Fitting a nanobody to a Pseudomonas RES domain protein

This site on a RES domain-containing protein from Pseudomonas poses a mixed chemical problem. Aromatic and aliphatic side chains lie among charged groups and exposed backbone, so a binder has to cover greasy surface while finding partners for the polar atoms it takes out of water. Here a series of nanobody mutants is ranked, each against the best design so far, the current lead. All structures and effects come from computation, and none from experiment.

Target sequence: MLAWRIAKAGDIEDLSGSGAAMFGGRWNHPDHAALYLSLNPAECALDTLLLAGHVPEWPLKLMTLRLPDDPALYRHPMPAELPAGWDALPANSPGMDFGSRWLERGEQLGLILPSVVTGQASGLLINPEHPASSQIHRVEIVDFSYGRPDRKAFC

Starting nanobody: EVQLVESGGGLVQPGRSLTLSCAASGFTVSNYRMGWYRQAPGKQRELVAAINTVATRYADSVKGRFTISRDNAKNSIYLQMNSLRPEDTALYYCAIIGSLGLWGPGFEEPYYWGQGTQVTVSS

In silico complex, binder last:
């Protein structure tokens, strides 16, 4: 199974989930290591853009990862299983509590979650402390850019 | 235009208190993870305190002495610094860490900084 990550060039190789542990995320409170991946590279680019609030000006990388295929390593909650308010803007405690509790149980490698933007189940939260995390392989890392309109159109 | 304007720094004696303010414009602070960072001479910039929707986080060296807060009506964040020590001497920066509407934690380092306000603690 493939998944994608975009980060600053200096951070792209760090799969420990330390950023989530420091600041929290939509699906975790601080002090919980979590790795946020996308199952769709276009959505990965969209999430990065919305994170910055503008086109980021520093160098970015796109990483492709291969994850183990065993379906027992993943949980995919039905919409009715998600807490009311998981989709709050800004992100709030219902989603953070849900993901943090999942991380603490440590029962699966990954949690498949809906995007607040698209509504599709394209978010993949990884527990970096799960034993199967050693089966995650870096496939490739490439330079990433949102592009420059028409600059290269005639070259 | 995004702006962060820090104020409230100064020279104080050890054991005294200061309140730093960060007035923000061009965005709504309650939609972002915000923080205070500091840089002592010859050292790297370090996180002092961060605030998101529901939680605050502090560096171990300031826990129990410093408090971050947010005033949404004034679009501002504050750092209350009590029991100041000489090692708290630094240039203090207000920072935007990341949007609270997002999938993940944001970038691991802030992407926008104010110009800073100097805090000097000496007898």
């Amino acid at each position: 199974m493939l998944a994608w990550r975009i980060a600053k060039a200096g951070d792209i190789e760090d799969l420990s989930g330390s950023g989530a542990a420091m600041f929290g995320g939509r699906w975790n409170h601080p002090d919980h290591a979590a790795l946020y991946l996308s199952l769709n590279p276009a959505e990965c680019a969209l999430d990065t853009l919305l994170l910055a609030g503008h086109v980021p000006e520093w160098p970015l990388k796109l990483m492709t990862l291969r994850l183990p295929d065993d379906p027992a390593l993943y949980r995919h909650p039905m919409p009715a299983e998600l807490p009311a308010g998981w989709d709050a803007l800004p992100a709030n405690s219902p989603g953070m509590d849900f993901g943090s509790r999942w991380l603490e149980r440590g029962e699966q490698l990954g949690l498949i979650l809906p995007s607040v933007v698209t509504g599709q189940a394209s978010g993949l939260l990884i527990n970096p402390e799960h034993p199967a995390s050693s089966q995650i392989h870096r496939v490739e890392i490439v330079d990433f850019s949102y592009g420059r309109p028409d600059r290269k159109a005639f070259c | 235009e995004v702006q962060l304007v820090e104020s409230g720094g100064g020279l104080v004696q050890p054991g005294r208190s200061l309140t730093l303010s960060c007035a923000a414009s061009g965005f709504t602070v309650s939609n972002y993870r915000m923080g205070w960072y500091r840089q002592a001479p010859g050292k790297q910039r370090e996180l002092v305190a961060a605030i998101n929707t529901v939680a605050t986080r502090y560096a171990d060296s300031v826990k129990g002495r410093f408090t971050i807060s947010r005033d949404n009506a004034k679009n501002s964040i504050y750092l209350q610094m009590n029991s100041l020590r000489p090692e708290d001497t630094a240039l203090y920066y207000c920072a935007i860490i990341g949007s609270l509407g997002l999938w993940g934690p944001g970038f691991e380092e802030p992407y926008y900084w104010g110009q800073g306000t100097q805090v000097t603690v000496s007898s």

Numbering runs sequentially along each chain, and replacements are always in the nanobody. At the start, its CDR1 and CDR2 loops meet the target around M22, F23 and A91, while CDR3 sets W103 among target residues W27, Y36, L113 and L124.

The predicted verdict on Y111Q, in CDR3, is essentially unchanged binding. Tyrosine hydrogen-bonds to the backbone of target A52 and rests against A52, H54 and W58. Glutamine keeps only the W58 contact, suggesting that the others add little. The starting design remains the current lead.

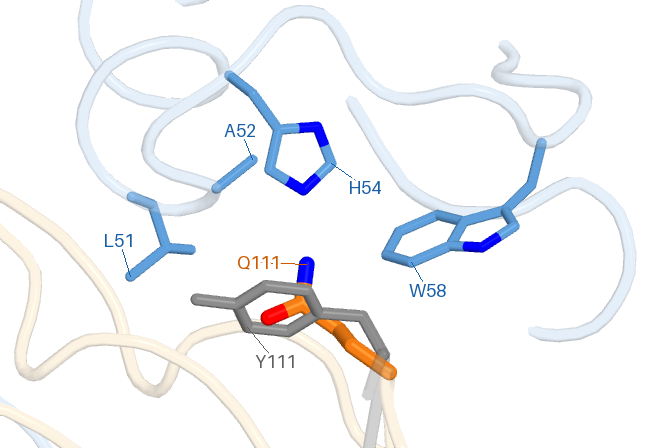
Y111Q near target L51, A52, H54 and W58, with the old side chain gray, the new one orange and target residues blue. Here and below, any dashes link polar atoms that lie close in one sampled model; the text goes by what most predictions agree on, which may be fewer bonds.

Incorporating R57F+G98L is expected to reduce affinity. In CDR2, R57 forms a salt bridge with target D31, hydrogen-bonds to the A21 backbone and lies against M22, while CDR3's G98 just grazes target L51. Phenylalanine cannot supply those polar bonds, and leucine may crowd the loop, but the mutant has no reliable modelled position to confirm either idea.

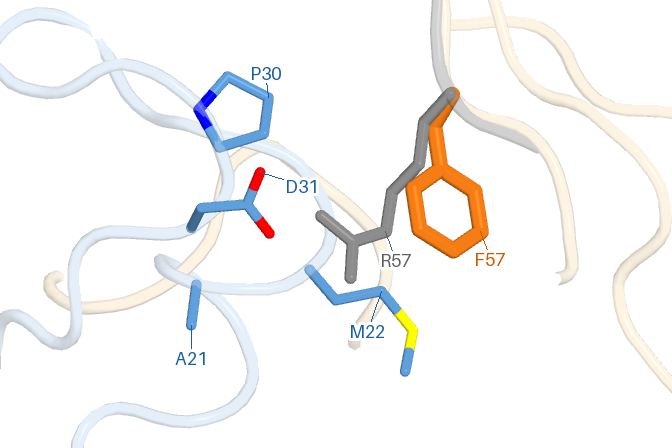
R57F overlaid on the earlier pose, with target A21, M22 and D31.

Consider R33E+F107G, which is predicted to worsen binding. CDR1's R33 hydrogen-bonds to the backbone of target F23 and G24, and CDR3's F107 fills a target patch that includes P56, W58 and L60. The mutant cannot be placed with confidence, and either the charge reversal or the lost ring could be responsible.

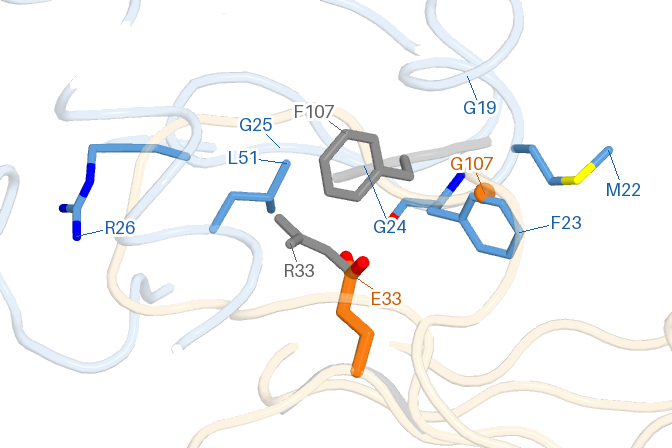
R33E+F107G overlaid on the earlier pose, with target F23, G24, R26 and L51.

The computed verdict on R33I+Y111H is improved binding. Isoleucine gives up arginine's hydrogen bonds but remains a nonpolar partner for the target's F23 ring. Histidine stays on target W58 and gains a hydrogen bond to K8. Elsewhere, binder V54 meets target S93 and binder Y112 bonds to target H54, while binder E109 loses its salt bridge to target K8. Neither replacement can take sole credit, and both pass into the current lead.

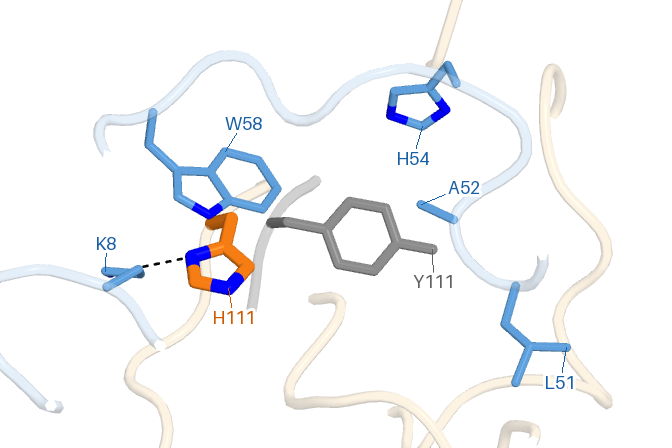
Y111H with target K8, A52, H54 and W58.

Incorporating G104I+H111Y is predicted to leave affinity about the same. In CDR3, isoleucine reaches target A7 and T48, which glycine does not, while tyrosine drops the hydrogen bond to target K8. Binder L100 and W103 also lose their bonds to the target backbone, perhaps cancelling the new packing. The pair is not kept.

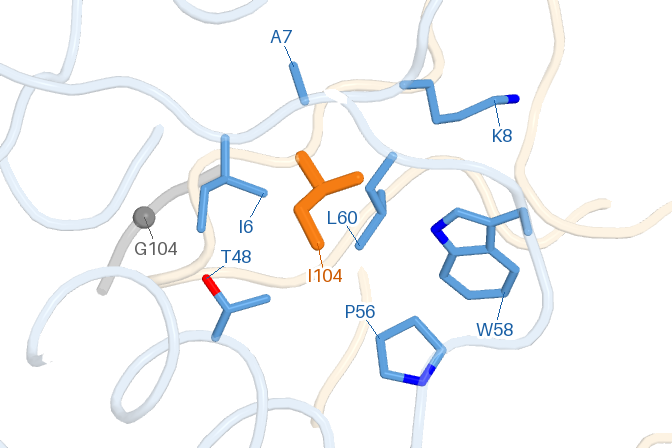
G104I with target A7, K8 and T48, the old binder overlaid on the new pose.

Consider S30M, in CDR1, which leaves modelled binding much as it is. Methionine settles against target P90, which serine only brushes, but the added contact apparently counts for little. Serine stays.

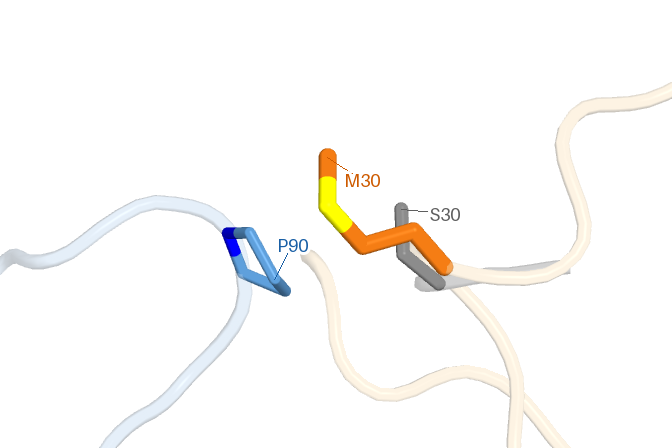
S30M beside target P90.

The predicted verdict on Y32G+I33M is reduced binding. Position 32 loses only a glancing contact with target L51, and methionine still covers target F23, so the contacts do not explain the drop. Glycine may loosen CDR1, or methionine may fit less snugly.

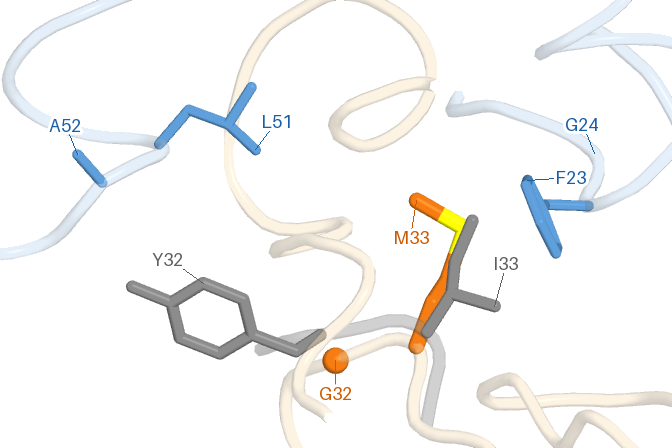
Y32G+I33M with target F23, G24 and L51.

Incorporating T53L+L102E is expected to reduce affinity sharply. CDR2's T53 hydrogen-bonds to the backbone of target A91, which a leucine side chain cannot do. CDR3's L102 lies against target D47, L50, L51, V116 and V117, where glutamate would face greasy surface and a like charge. Both explanations are tentative, since the mutant's placement is uncertain.

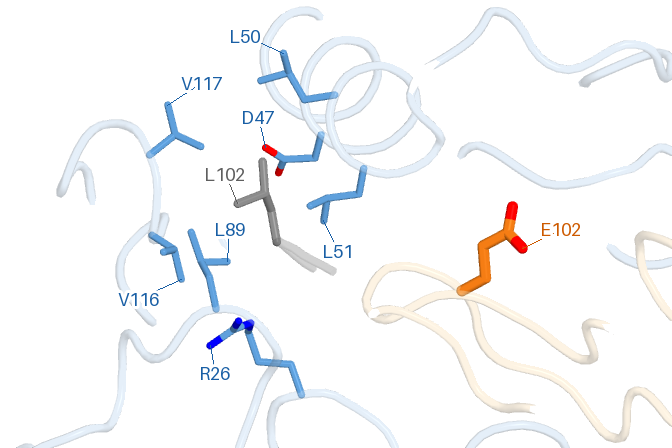
L102E overlaid on the earlier pose, with target D47, L50, L51, V116 and V117.

Consider G101L, in CDR3, which improves predicted binding. The backbone hydrogen bond to target R26 survives, and the new side chain meets target L89. Binder E108 also gains a bond to target S18, while binder V54 leaves target M96. Covering nonpolar surface without giving up the backbone bond is the likely benefit, and G101L joins the current lead.

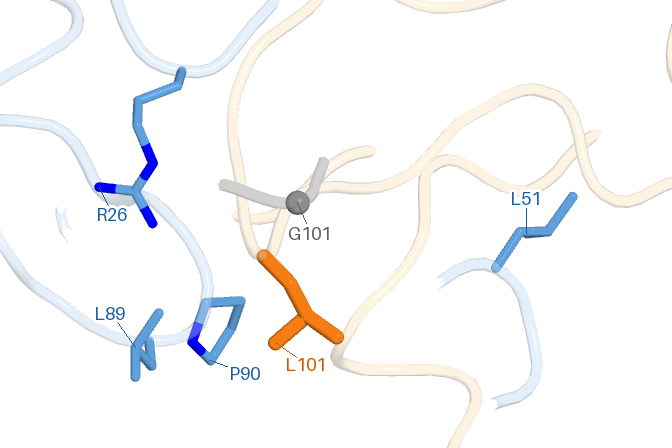
G101L with target R26, L89 and P90.

For H111F, the computed verdict is little change in binding. Phenylalanine leaves target K8, stays against W58 and bonds to it through its own backbone, while binder W103 loses contact with target L37 and L125. The exchange seems roughly even, and the current lead stands.

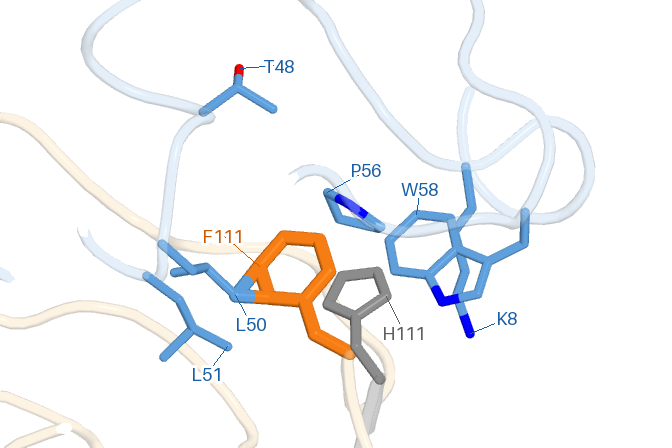
H111F with target K8, P56 and W58.

Incorporating L102G+H111Y is predicted to boost affinity. Glycine sheds leucine's contacts with target D47, L50 and V117 but keeps the backbone bond to R26, and tyrosine rests on target W58. Meanwhile binder R57 regains its bond to the target A21 backbone, and binder L101 reaches target P90. A more flexible loop may let these residues settle, though neither replacement is tested alone. This mutant becomes the current lead.

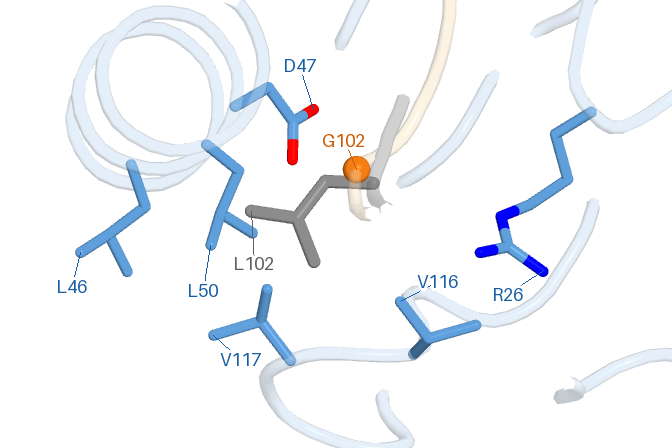
L102G with target R26, D47, L50 and V117.

Consider R57K+G102L, which greatly worsens modelled binding. Lysine touches target M22 but makes neither the D31 salt bridge nor the A21 hydrogen bond. Leucine recovers its old contacts, while binder L101 slips off target P90. The restored packing apparently cannot make up for these losses.

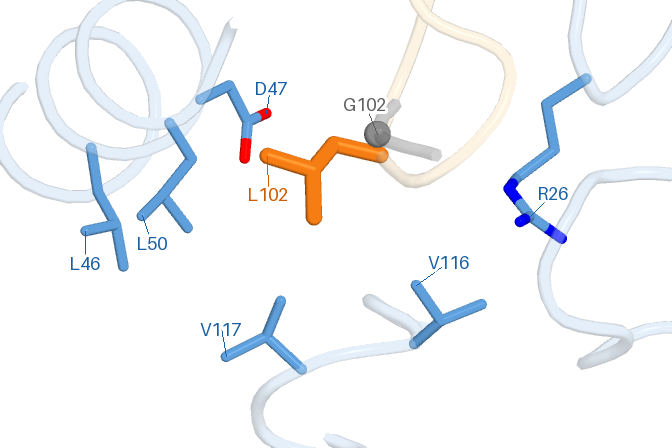
G102L with target R26, D47, L50 and V117.

The predicted verdict on I33M+R57K is much weaker binding. Methionine stays on target F23, and here lysine keeps the salt bridge to target D31 while missing the A21 backbone bond. Binder L100 also loses its packing against target A91. Positive charge alone may be too little at position 57, although I33M could share the blame.

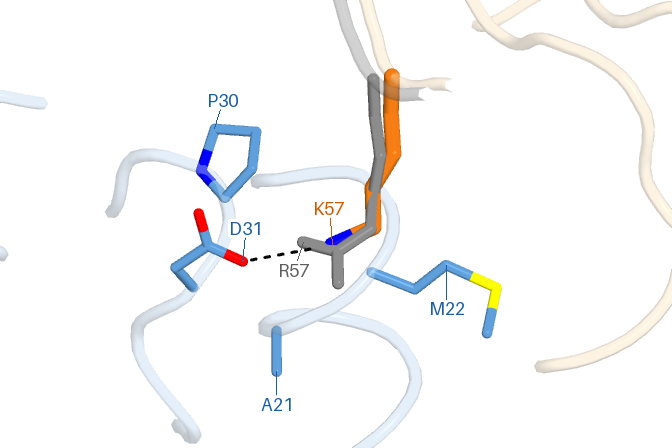
R57K with target A21, M22 and D31.

Incorporating G106A, in CDR3, is not expected to alter affinity much. Alanine, like glycine, only skims target I6 and A7. Binder E109 recovers its salt bridge to target K8 with no clear benefit, and glycine stays.

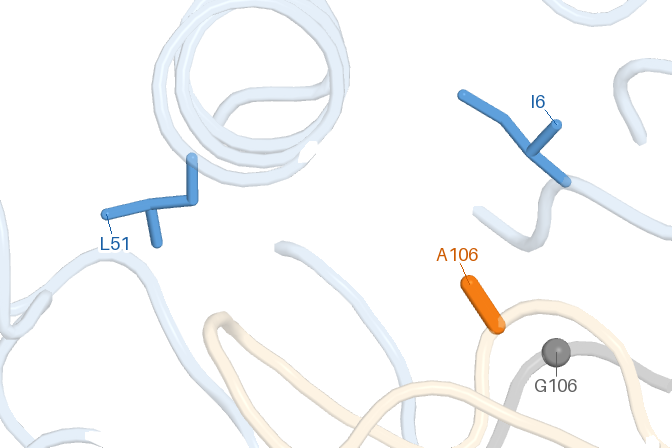
G106A with target I6 and L51.

Consider R57Y, which is computed to worsen binding. Tyrosine preserves the contact with target M22 but loses the bonds to A21 and D31. As a lone replacement, it gives the cleanest evidence that arginine's polar interactions matter.

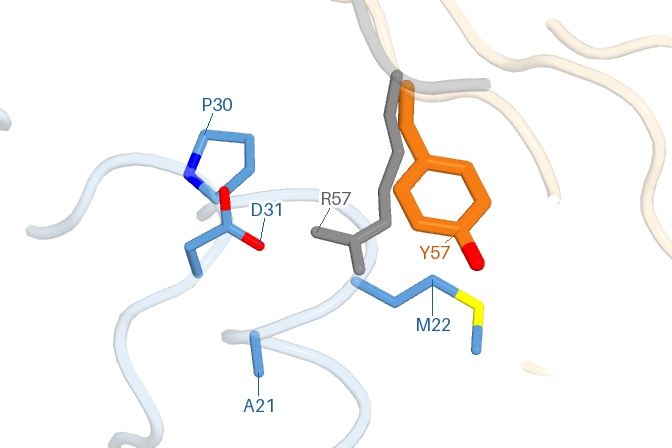
R57Y with target A21, M22 and D31.

On L100D+G104A, the modelled verdict is greatly reduced binding. CDR3's L100 lies against target A91, and its backbone bonds to R26 and A91. Binder G104 scarcely reaches target Y36. Aspartate may be costly to bury, or alanine may strain the loop, but no dependable pose emerges to settle the question.

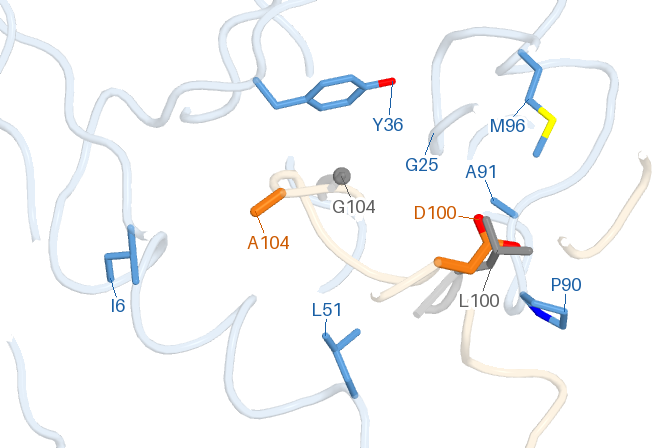
L100D+G104A with target Y36, P90 and A91.

Incorporating S99F, in CDR3, is predicted to cut affinity steeply. Serine has no lasting contact in the current lead, whereas phenylalanine meets target L51 and A52. These gains do not explain the result, though the bulky ring may disturb the loop's fit.

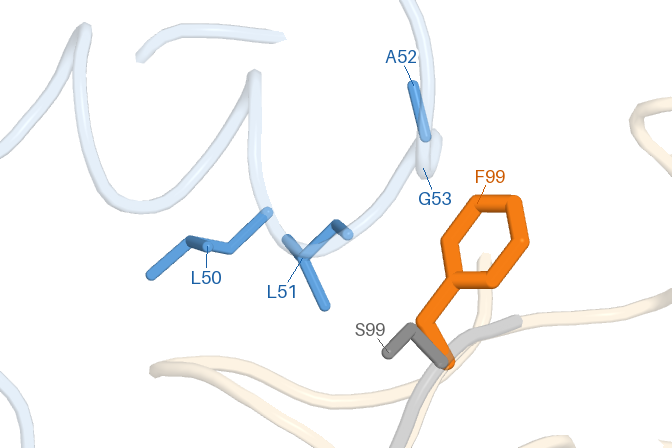
S99F with target L50, L51 and A52.

Consider N52T+R57G, which leaves predicted binding far worse. In CDR2, threonine loses asparagine's hydrogen bond to the target F23 backbone, and glycine gives up all of arginine's contacts with target A21, M22 and D31. Together they probably remove much of this loop's grip.

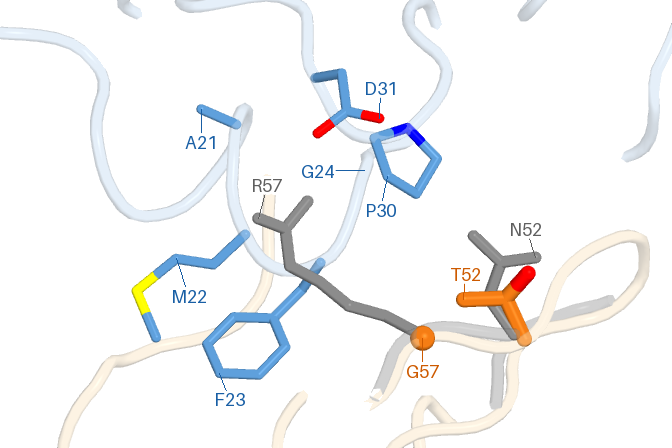
N52T+R57G with target A21, M22, F23 and D31.

The best design overall is the lead that follows L102G+H111Y, and it is predicted to bind far better than the start. It carries R33I+G101L+L102G, with position 111 back at tyrosine.

Final nanobody: EVQLVESGGGLVQPGRSLTLSCAASGFTVSNYIMGWYRQAPGKQRELVAAINTVATRYADSVKGRFTISRDNAKNSIYLQMNSLRPEDTALYYCAIIGSLLGWGPGFEEPYYWGQGTQVTVSS

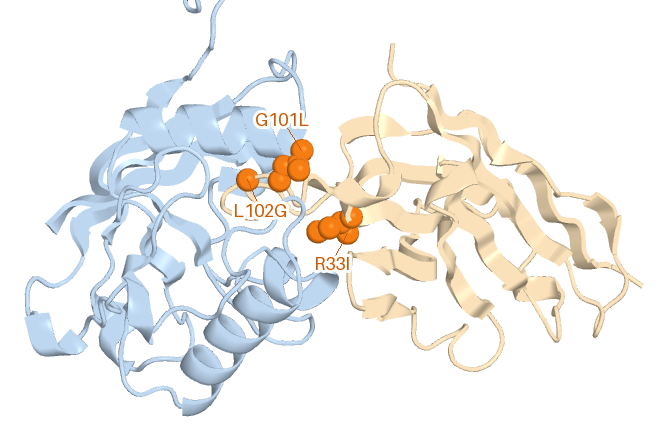
The final complex, with the target pale blue, the binder pale orange and side chains that differ from the start as orange spheres.

The predictions favor a binder that pairs hydrogen bonds to the target's backbone with well-placed nonpolar contacts. Binder I33, L47, A50 and I97 surround target F23, while binder N52 and T53 bond to the target backbone at F23 and A91. Position 57 favors arginine, which can engage target A21, M22 and D31 at once. In CDR3, the backbone of residues 100 to 102 holds target R26, best with leucines at 100 and 101 and glycine at 102. Binder W103 fills the pocket around target W27 and Y36, though it is never varied. Position 111 accepts several side chains, all of which touch target W58.

The predictions argue against replacing R57, even with lysine, and against a bulky ring at 99. Acidic residues at 33, 100 and 102 and methionine at 33 also look unfavorable, though that evidence comes only from paired replacements. Extra contact alone, as at binder position 30, is no assurance of better predicted binding.